# Designing a nanobody against a phage Gp13 family protein

The target is a phage Gp13 family protein from an unclassified Mesorhizobium.

Target sequence: MSPEAVLPLLVQQGNYVWAGIDENGECFGLFGVDPVKGPGGHLGIVWMVTTDDIFKHRRDLLKLAPKWLDRLHKVRPLLGNHIDARNTTHIRWLRRMGFSFLRTHAEFGVEKRPFHEFARLR

Starting nanobody, numbered sequentially like the target: QVQLVESGGGLVQAGGSLRLSCAASGSVARSLVYGWYRQAPGKERELVAAIISNEGRTYYADSVKGRFTISRDNAKNTVYLQMNSLKPEDTAVYYCAAIDFPDREIYWGQGTQVTVSS

This is the structural model for those sequences.
């Protein structure tokens, strides 16, 4: 029996939400997917809300990503969202997780800043 | 203004082939994620294939894997579905879709009927 079958950093909080938990039991972020309803029932909008502590856990999150992405793709075969182009560190993380980067929306939102669209297929 | 137009549907014998085309125009022609959906009578619309066209990544429903191939010609703004080894259960209206993640929108074509006879 391996003691390294240790608590994964991602603890499920419901059908579509996971909490990132450190070794002290403290939450560093929430991660999820919003299933799109109706004829778009094959789309999922991925999201996260994190503290700055997420940067300490990026390597561990990359180790967990394959199993976690499999769980997300059970919700929807097509996952995606958009991300602020200034967020270069998270953009690199998404690429390493296998997300494709699509077009850029140059003047997105009320602040009219560039956002990248990204997606992953099962 | 109609921005996705399907063509290539028809009547075909089981075991046969068809190639569906979807011409994209206007703002949806800039989308990089397209899908083919189908809807049989009395059933819900289902995704059968999708493509992220700038990288050539594809998805296929298990029921069509190995028989259907999705592709896109970026110069023509046209998405194709090559359907081989067709079965009666493939009979449906086939819809082309373009997907826009920021707006959480799917843009649909009008559909093209595919009928596979025994």

All structures and outcomes here are computed predictions, untested by experiment.

## Contacts from CDR2 and CDR3

What does Tyr59Gly do to the binder, whose Tyr59 rests against target Pro77, Leu121 and Arg122?

Prediction: Binding is reduced. Glycine only grazes Leu121, so lost ring packing is the likely cost. The starting design remains the parent, meaning the best design so far; changes carry forward only when a variant scores above it.

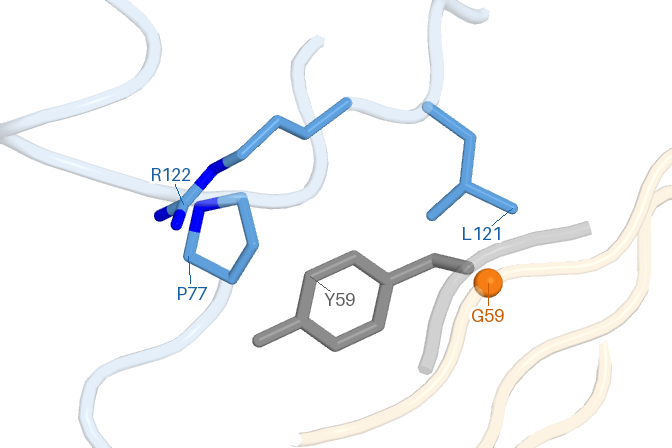
Tyr59Gly near target Pro77, Leu121 and Arg122, with the old side chain gray, the new residue orange and the target blue. Each close-up shows one of several predicted models, with close polar atoms joined by dashes; some don't hold up in repeat predictions, and the text doesn't count them.

What about Glu55Ser/Phe101Asn? Binder Glu55 hydrogen-bonds to target Ser100. Binder Phe101 nestles among target Leu43, Leu78 to Asn81, Glu117 and Ala119, and its backbone bonds to Glu117.

Prediction: The modelled interface deteriorates sharply. The binder cannot be placed reliably, so its new contacts are unknown, as is each change's share of the damage.

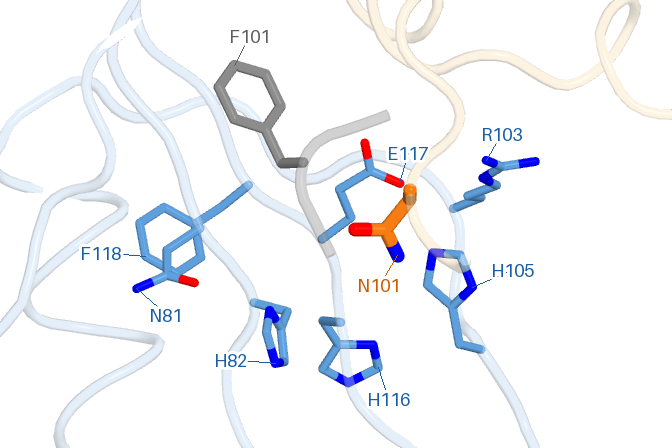
Phe101Asn laid onto the parent's pose, near target Asn81, His82 and Glu117.

How does Ile99Leu/Asp100Trp fare? Binder Ile99 touches target Leu43 and Leu78, while Asp100 forms a salt bridge with target Arg103 and lies near the like-charged Glu117.

Prediction: It scores far below the parent. Leucine keeps only Leu43, and tryptophan trades the salt bridge for packing on target His105. Despite new hydrogen bonds elsewhere, binder Phe101 loses Leu78, Leu79 and Asn81, suggesting that the pair unsettles the loop.

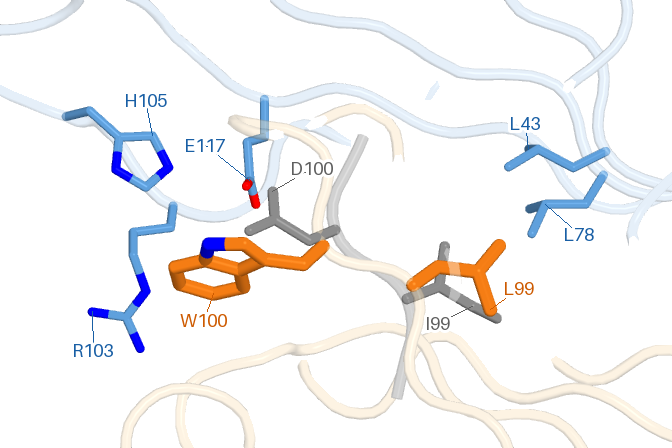
Ile99Leu/Asp100Trp with target Leu43, Leu78, Arg103, His105 and Glu117.

## The target strand from Ser100 to Arg103

What follows from Ser27Val/Asn54Val? Binder Ser27 brushes target Arg103, and Asn54 hydrogen-bonds to the backbone of target Phe101.

Prediction: Binding is reduced. Val27 has no stable contact, and Val54 only skims target Phe101 and Leu102. Valine's side chain cannot hydrogen-bond, a plausible cause, although both changes could contribute.

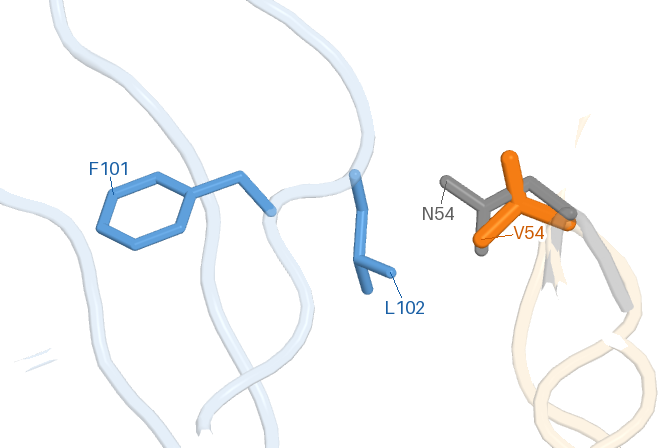
Asn54Val beside target Phe101 and Leu102.

Can Asn54Thr alone stand in for that backbone-bonding asparagine?

Prediction: The modelled interface deteriorates. Threonine makes only slight contact with target Leu102. Both replacements lose the bond, so asparagine's reach and amide geometry probably matter.

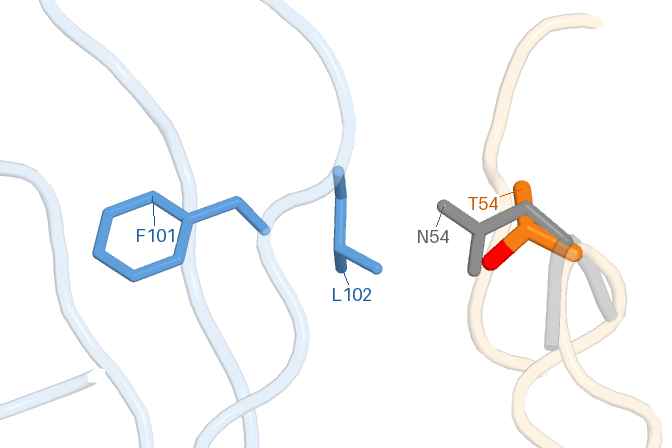
Asn54Thr beside target Phe101 and Leu102.

What if Glu55Asp shortens the acid that bonds to and leans on target Ser100?

Prediction: Binding is essentially unchanged. Aspartate gives up the packing but keeps the hydrogen bond, apparently the more useful contact.

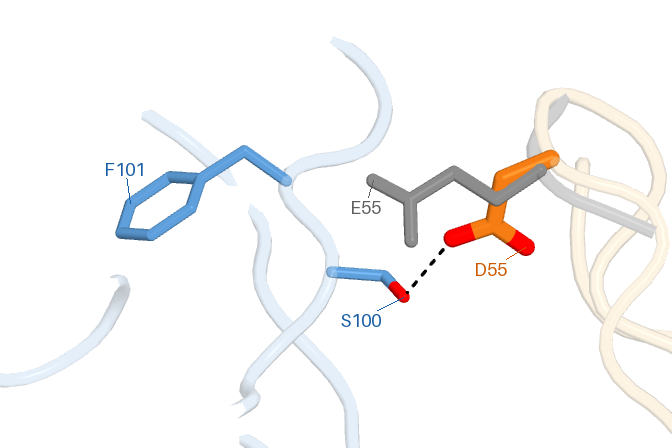
Glu55Asp with target Ser100 and Phe101.

## CDR3 and the surface around target Leu43

Does Ile106Val matter, given that binder Ile106 lies against target Gly40 and Leu43?

Prediction: The variant scores about level with the parent. Valine hardly reaches Leu43, so this packing seems to contribute little.

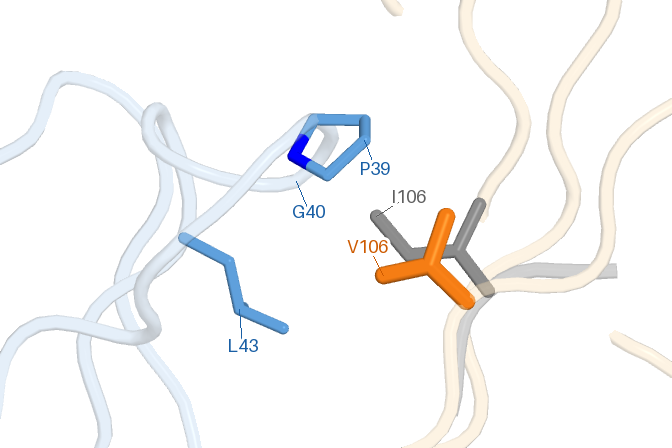
Ile106Val near target Pro39, Gly40 and Leu43.

What comes of Arg57Gln/Phe101Tyr? Binder Arg57 lightly touches target Gly98, Ser100 and Leu121, while Phe101 occupies the pocket by Leu43 and Gly80.

Prediction: Binding is reduced. Gln57 bonds to the backbone of target Leu121. Tyr101 keeps much of the packing, adds Ile45 and bonds to the Leu78 backbone, but loses Asn81 and Ala119. Burying a hydroxyl may be costly, though the contacts do not clearly explain this result.

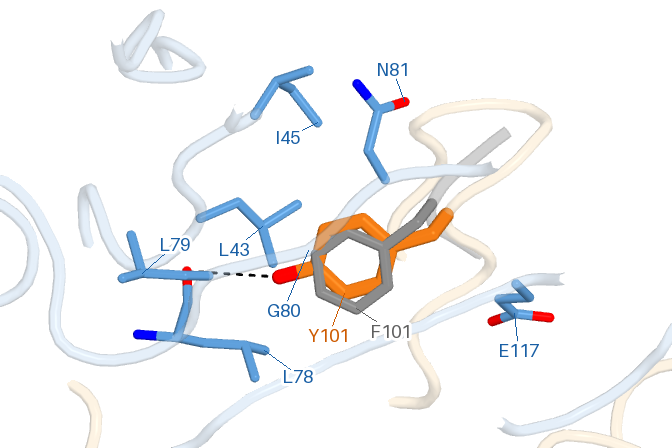
Phe101Tyr among target Leu43, Ile45, Leu78 to Asn81 and Glu117.

How does Phe101Ile compare, with a branched hydrocarbon replacing the ring in that pocket?

Prediction: The modelled interface holds roughly steady. Isoleucine packs against only target Gly80, Asn81 and Glu117, and neighbouring binder residues shed contacts too. Nonpolar character may matter more here than filling the whole pocket.

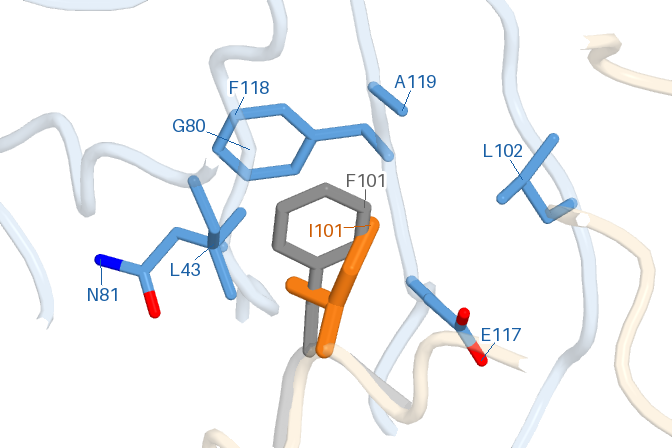
Phe101Ile with target Leu43, Gly80, Asn81 and Glu117.

## Around target Ser100, Glu117 and Leu121

What is the effect of Ser31Glu/Ile52Glu? Binder Ser31 grazes target Arg103, and Ile52 covers target Ser100, Ala119 and Leu121.

Prediction: Binding is about the same. Glu31 finds no lasting partner. Glu52 still touches Leu121 and hydrogen-bonds to Ser100, perhaps offsetting the lost packing.

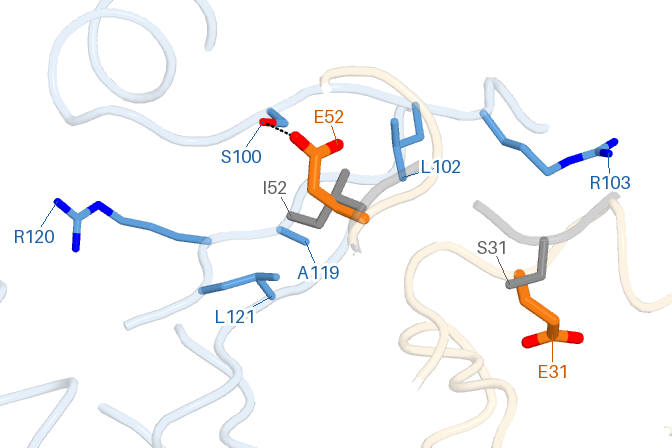
Ser31Glu/Ile52Glu near target Ser100, Arg103, Ala119 and Leu121.

What happens with Phe101Asn by itself, in place of the ring between target Leu43 and Glu117?

Prediction: It scores below the parent. Asparagine touches Glu117 and bonds to the backbone of target Phe118, but abandons the leucines. A polar amide seems a poor substitute in this greasy pocket.

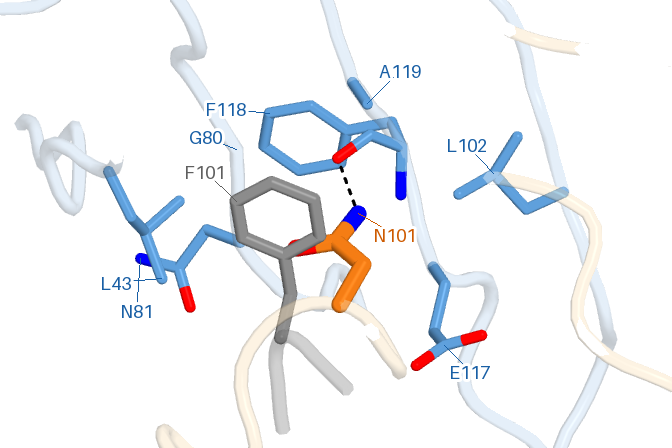
Phe101Asn with target Leu43, Gly80, Glu117 and Phe118.

How does Glu55His affect the binder's hydrogen bond and packing with target Ser100?

Prediction: The modelled interface deteriorates. Histidine keeps the packing but loses the bond, and a new one from binder Arg57 to the target Leu121 backbone does not compensate. Together with the aspartate result, this points to the value of an acid bonding to Ser100.

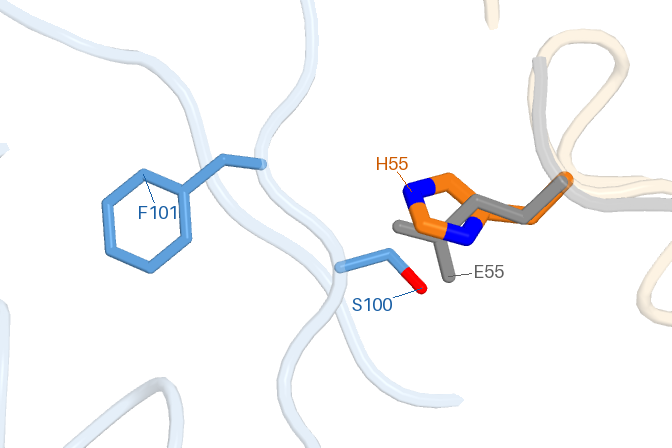
Glu55His beside target Ser100 and Phe101.

Where does Phe101Ser lead, with a small hydroxyl side chain replacing the pocket's ring?

Prediction: Binding is reduced. Serine merely brushes target Arg103, while binder Ile99 and Pro102 lose target Leu43 and His82, respectively. Without its nonpolar anchor, the loop probably sits differently.

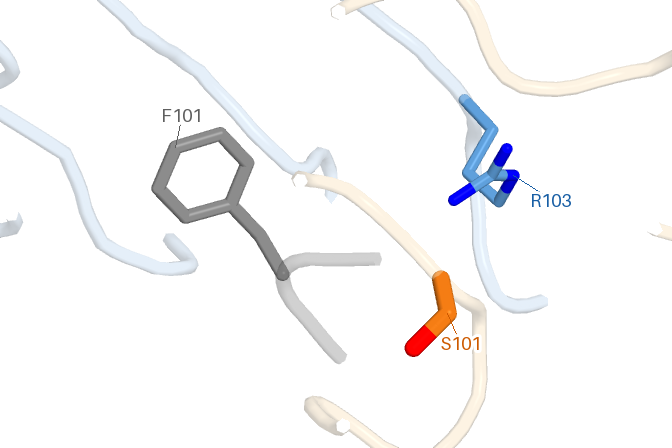
Phe101Ser near target Arg103, with the parent laid onto the new pose.

What about Ser27Lys/Ile51Phe, at binder positions that only skim target Arg103 and Leu121, respectively?

Prediction: The variant falls below the parent. Both contacts stay marginal and do not explain the result. Charge repulsion or crowding within the nanobody is possible.

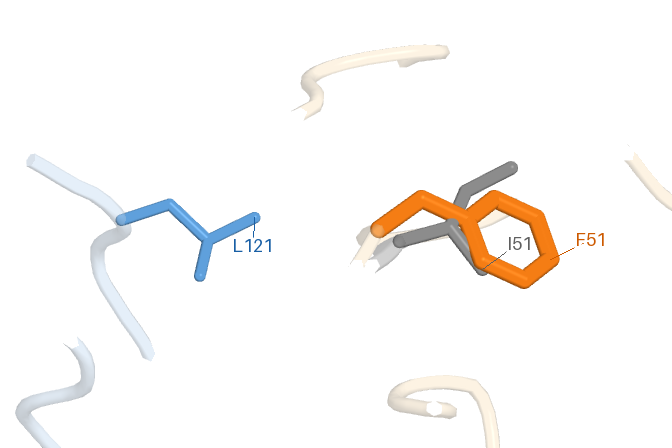
Ile51Phe near target Leu121.

## From target Gly98 to Phe108, and neighbouring strands

What does Leu32Lys/Asp103Tyr bring? Binder Leu32 rests on target Leu102, and Asp103 has no consistent partner.

Prediction: Binding is improved, and this variant becomes the parent. Lys32 lies along target Leu102 and Arg103, while Tyr103 reaches target Phe108. The lysine's long hydrocarbon stem and the new ring contact could each help, but neither change is tested alone.

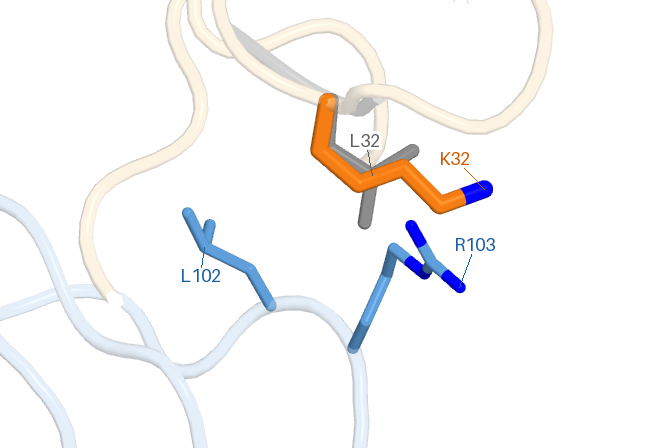
Leu32Lys against target Leu102 and Arg103.

How does Arg57Phe/Arg104Lys fare? In this parent, binder Arg57 bonds to the backbone of target Gly98, and Arg104 touches target Ile45.

Prediction: Binding is effectively unchanged. Phe57 only grazes target Ser100 and Leu121, while Lys104 preserves the Ile45 contact. The Gly98 bond appears dispensable.

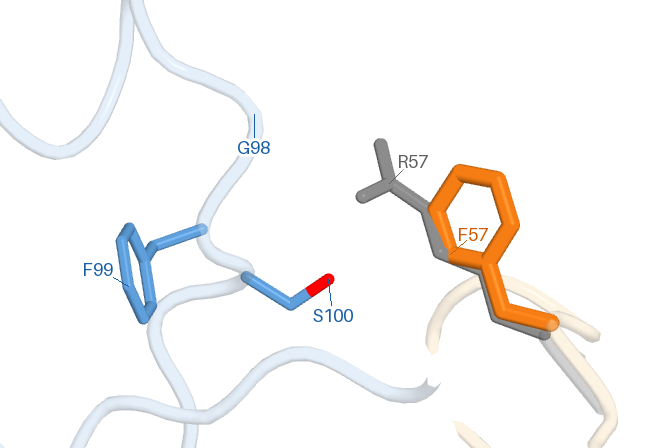
Arg57Phe near target Gly98, Phe99 and Ser100.

What does Phe101Gln do where the ring still meets target Leu43, Leu78 to Asn81 and Ala119?

Prediction: It scores far below the parent. Glutamine touches target Leu43, Gly80 and Glu117 and bonds to the Phe118 backbone, but misses Leu78 and Leu79. Since isoleucine was tolerated in the earlier parent with limited packing, polarity is the likelier problem.

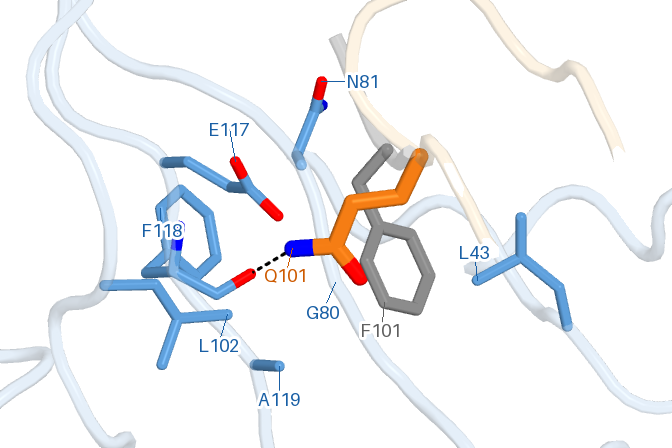
Phe101Gln with target Leu43, Gly80, Glu117 and Phe118.

Does Thr58Ser make a difference, at a binder residue in faint contact with target Leu121?

Prediction: The modelled interface is much the same. Serine skims target Leu121 and Arg122, so the missing methyl group probably did little.

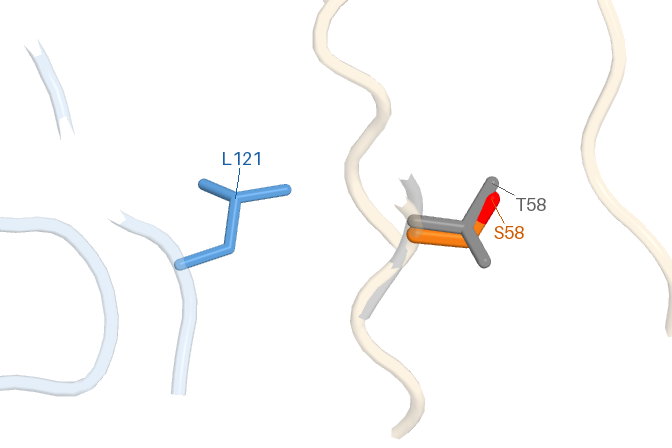
Thr58Ser near target Leu121.

What results from Pro102Ala, where the binder's proline sits against target His82, His105, Phe108 and Glu117?

Prediction: Binding is improved, and the change is kept. Alanine retains His105 and Glu117 and makes a backbone hydrogen bond to His82. Binder Tyr103 adds target His105, and Arg104 bonds to target Asn81. Removing proline's ring frees a backbone NH and may let the loop settle more snugly.

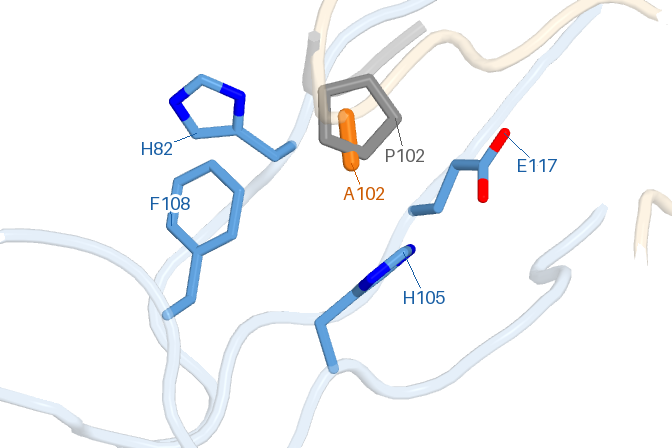
Pro102Ala among target His82, His105, Phe108 and Glu117.

## What this target wants

The best design overall is Leu32Lys/Pro102Ala/Asp103Tyr, which scores above the start and has a confidently modelled interface.

Final sequence: QVQLVESGGGLVQAGGSLRLSCAASGSVARSKVYGWYRQAPGKERELVAAIISNEGRTYYADSVKGRFTISRDNAKNTVYLQMNSLKPEDTAVYYCAAIDFAYREIYWGQGTQVTVSS

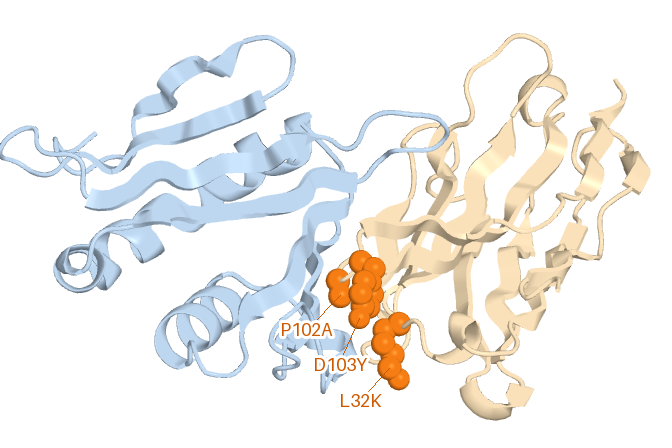
The final complex, with the target pale blue, the binder pale orange and the changed side chains as orange spheres.

The predictions favor a nonpolar anchor at binder position 101, in the target pocket by Leu43 and Gly80. Phenylalanine serves, and isoleucine is comparable in the starting design. Alanine is preferred to proline at 102, where the backbone can bond to target His82. Lys32 and Tyr103 are favored as a pair, extending contact to target Arg103 and Phe108.

In CDR2, the predictions favor Asn54 for the backbone of target Phe101, an acid at 55 for Ser100, and Tyr59 against Pro77, Leu121 and Arg122. Binder positions 58 and 106 tolerate the small trims tried.

They argue against asparagine, glutamine or serine at 101, removing the ring at 59, losing the hydrogen bonds at 54 and 55, and the Ile99Leu/Asp100Trp pair. An extra hydrogen bond does not ensure better predicted binding, especially when it replaces nonpolar packing in the pocket.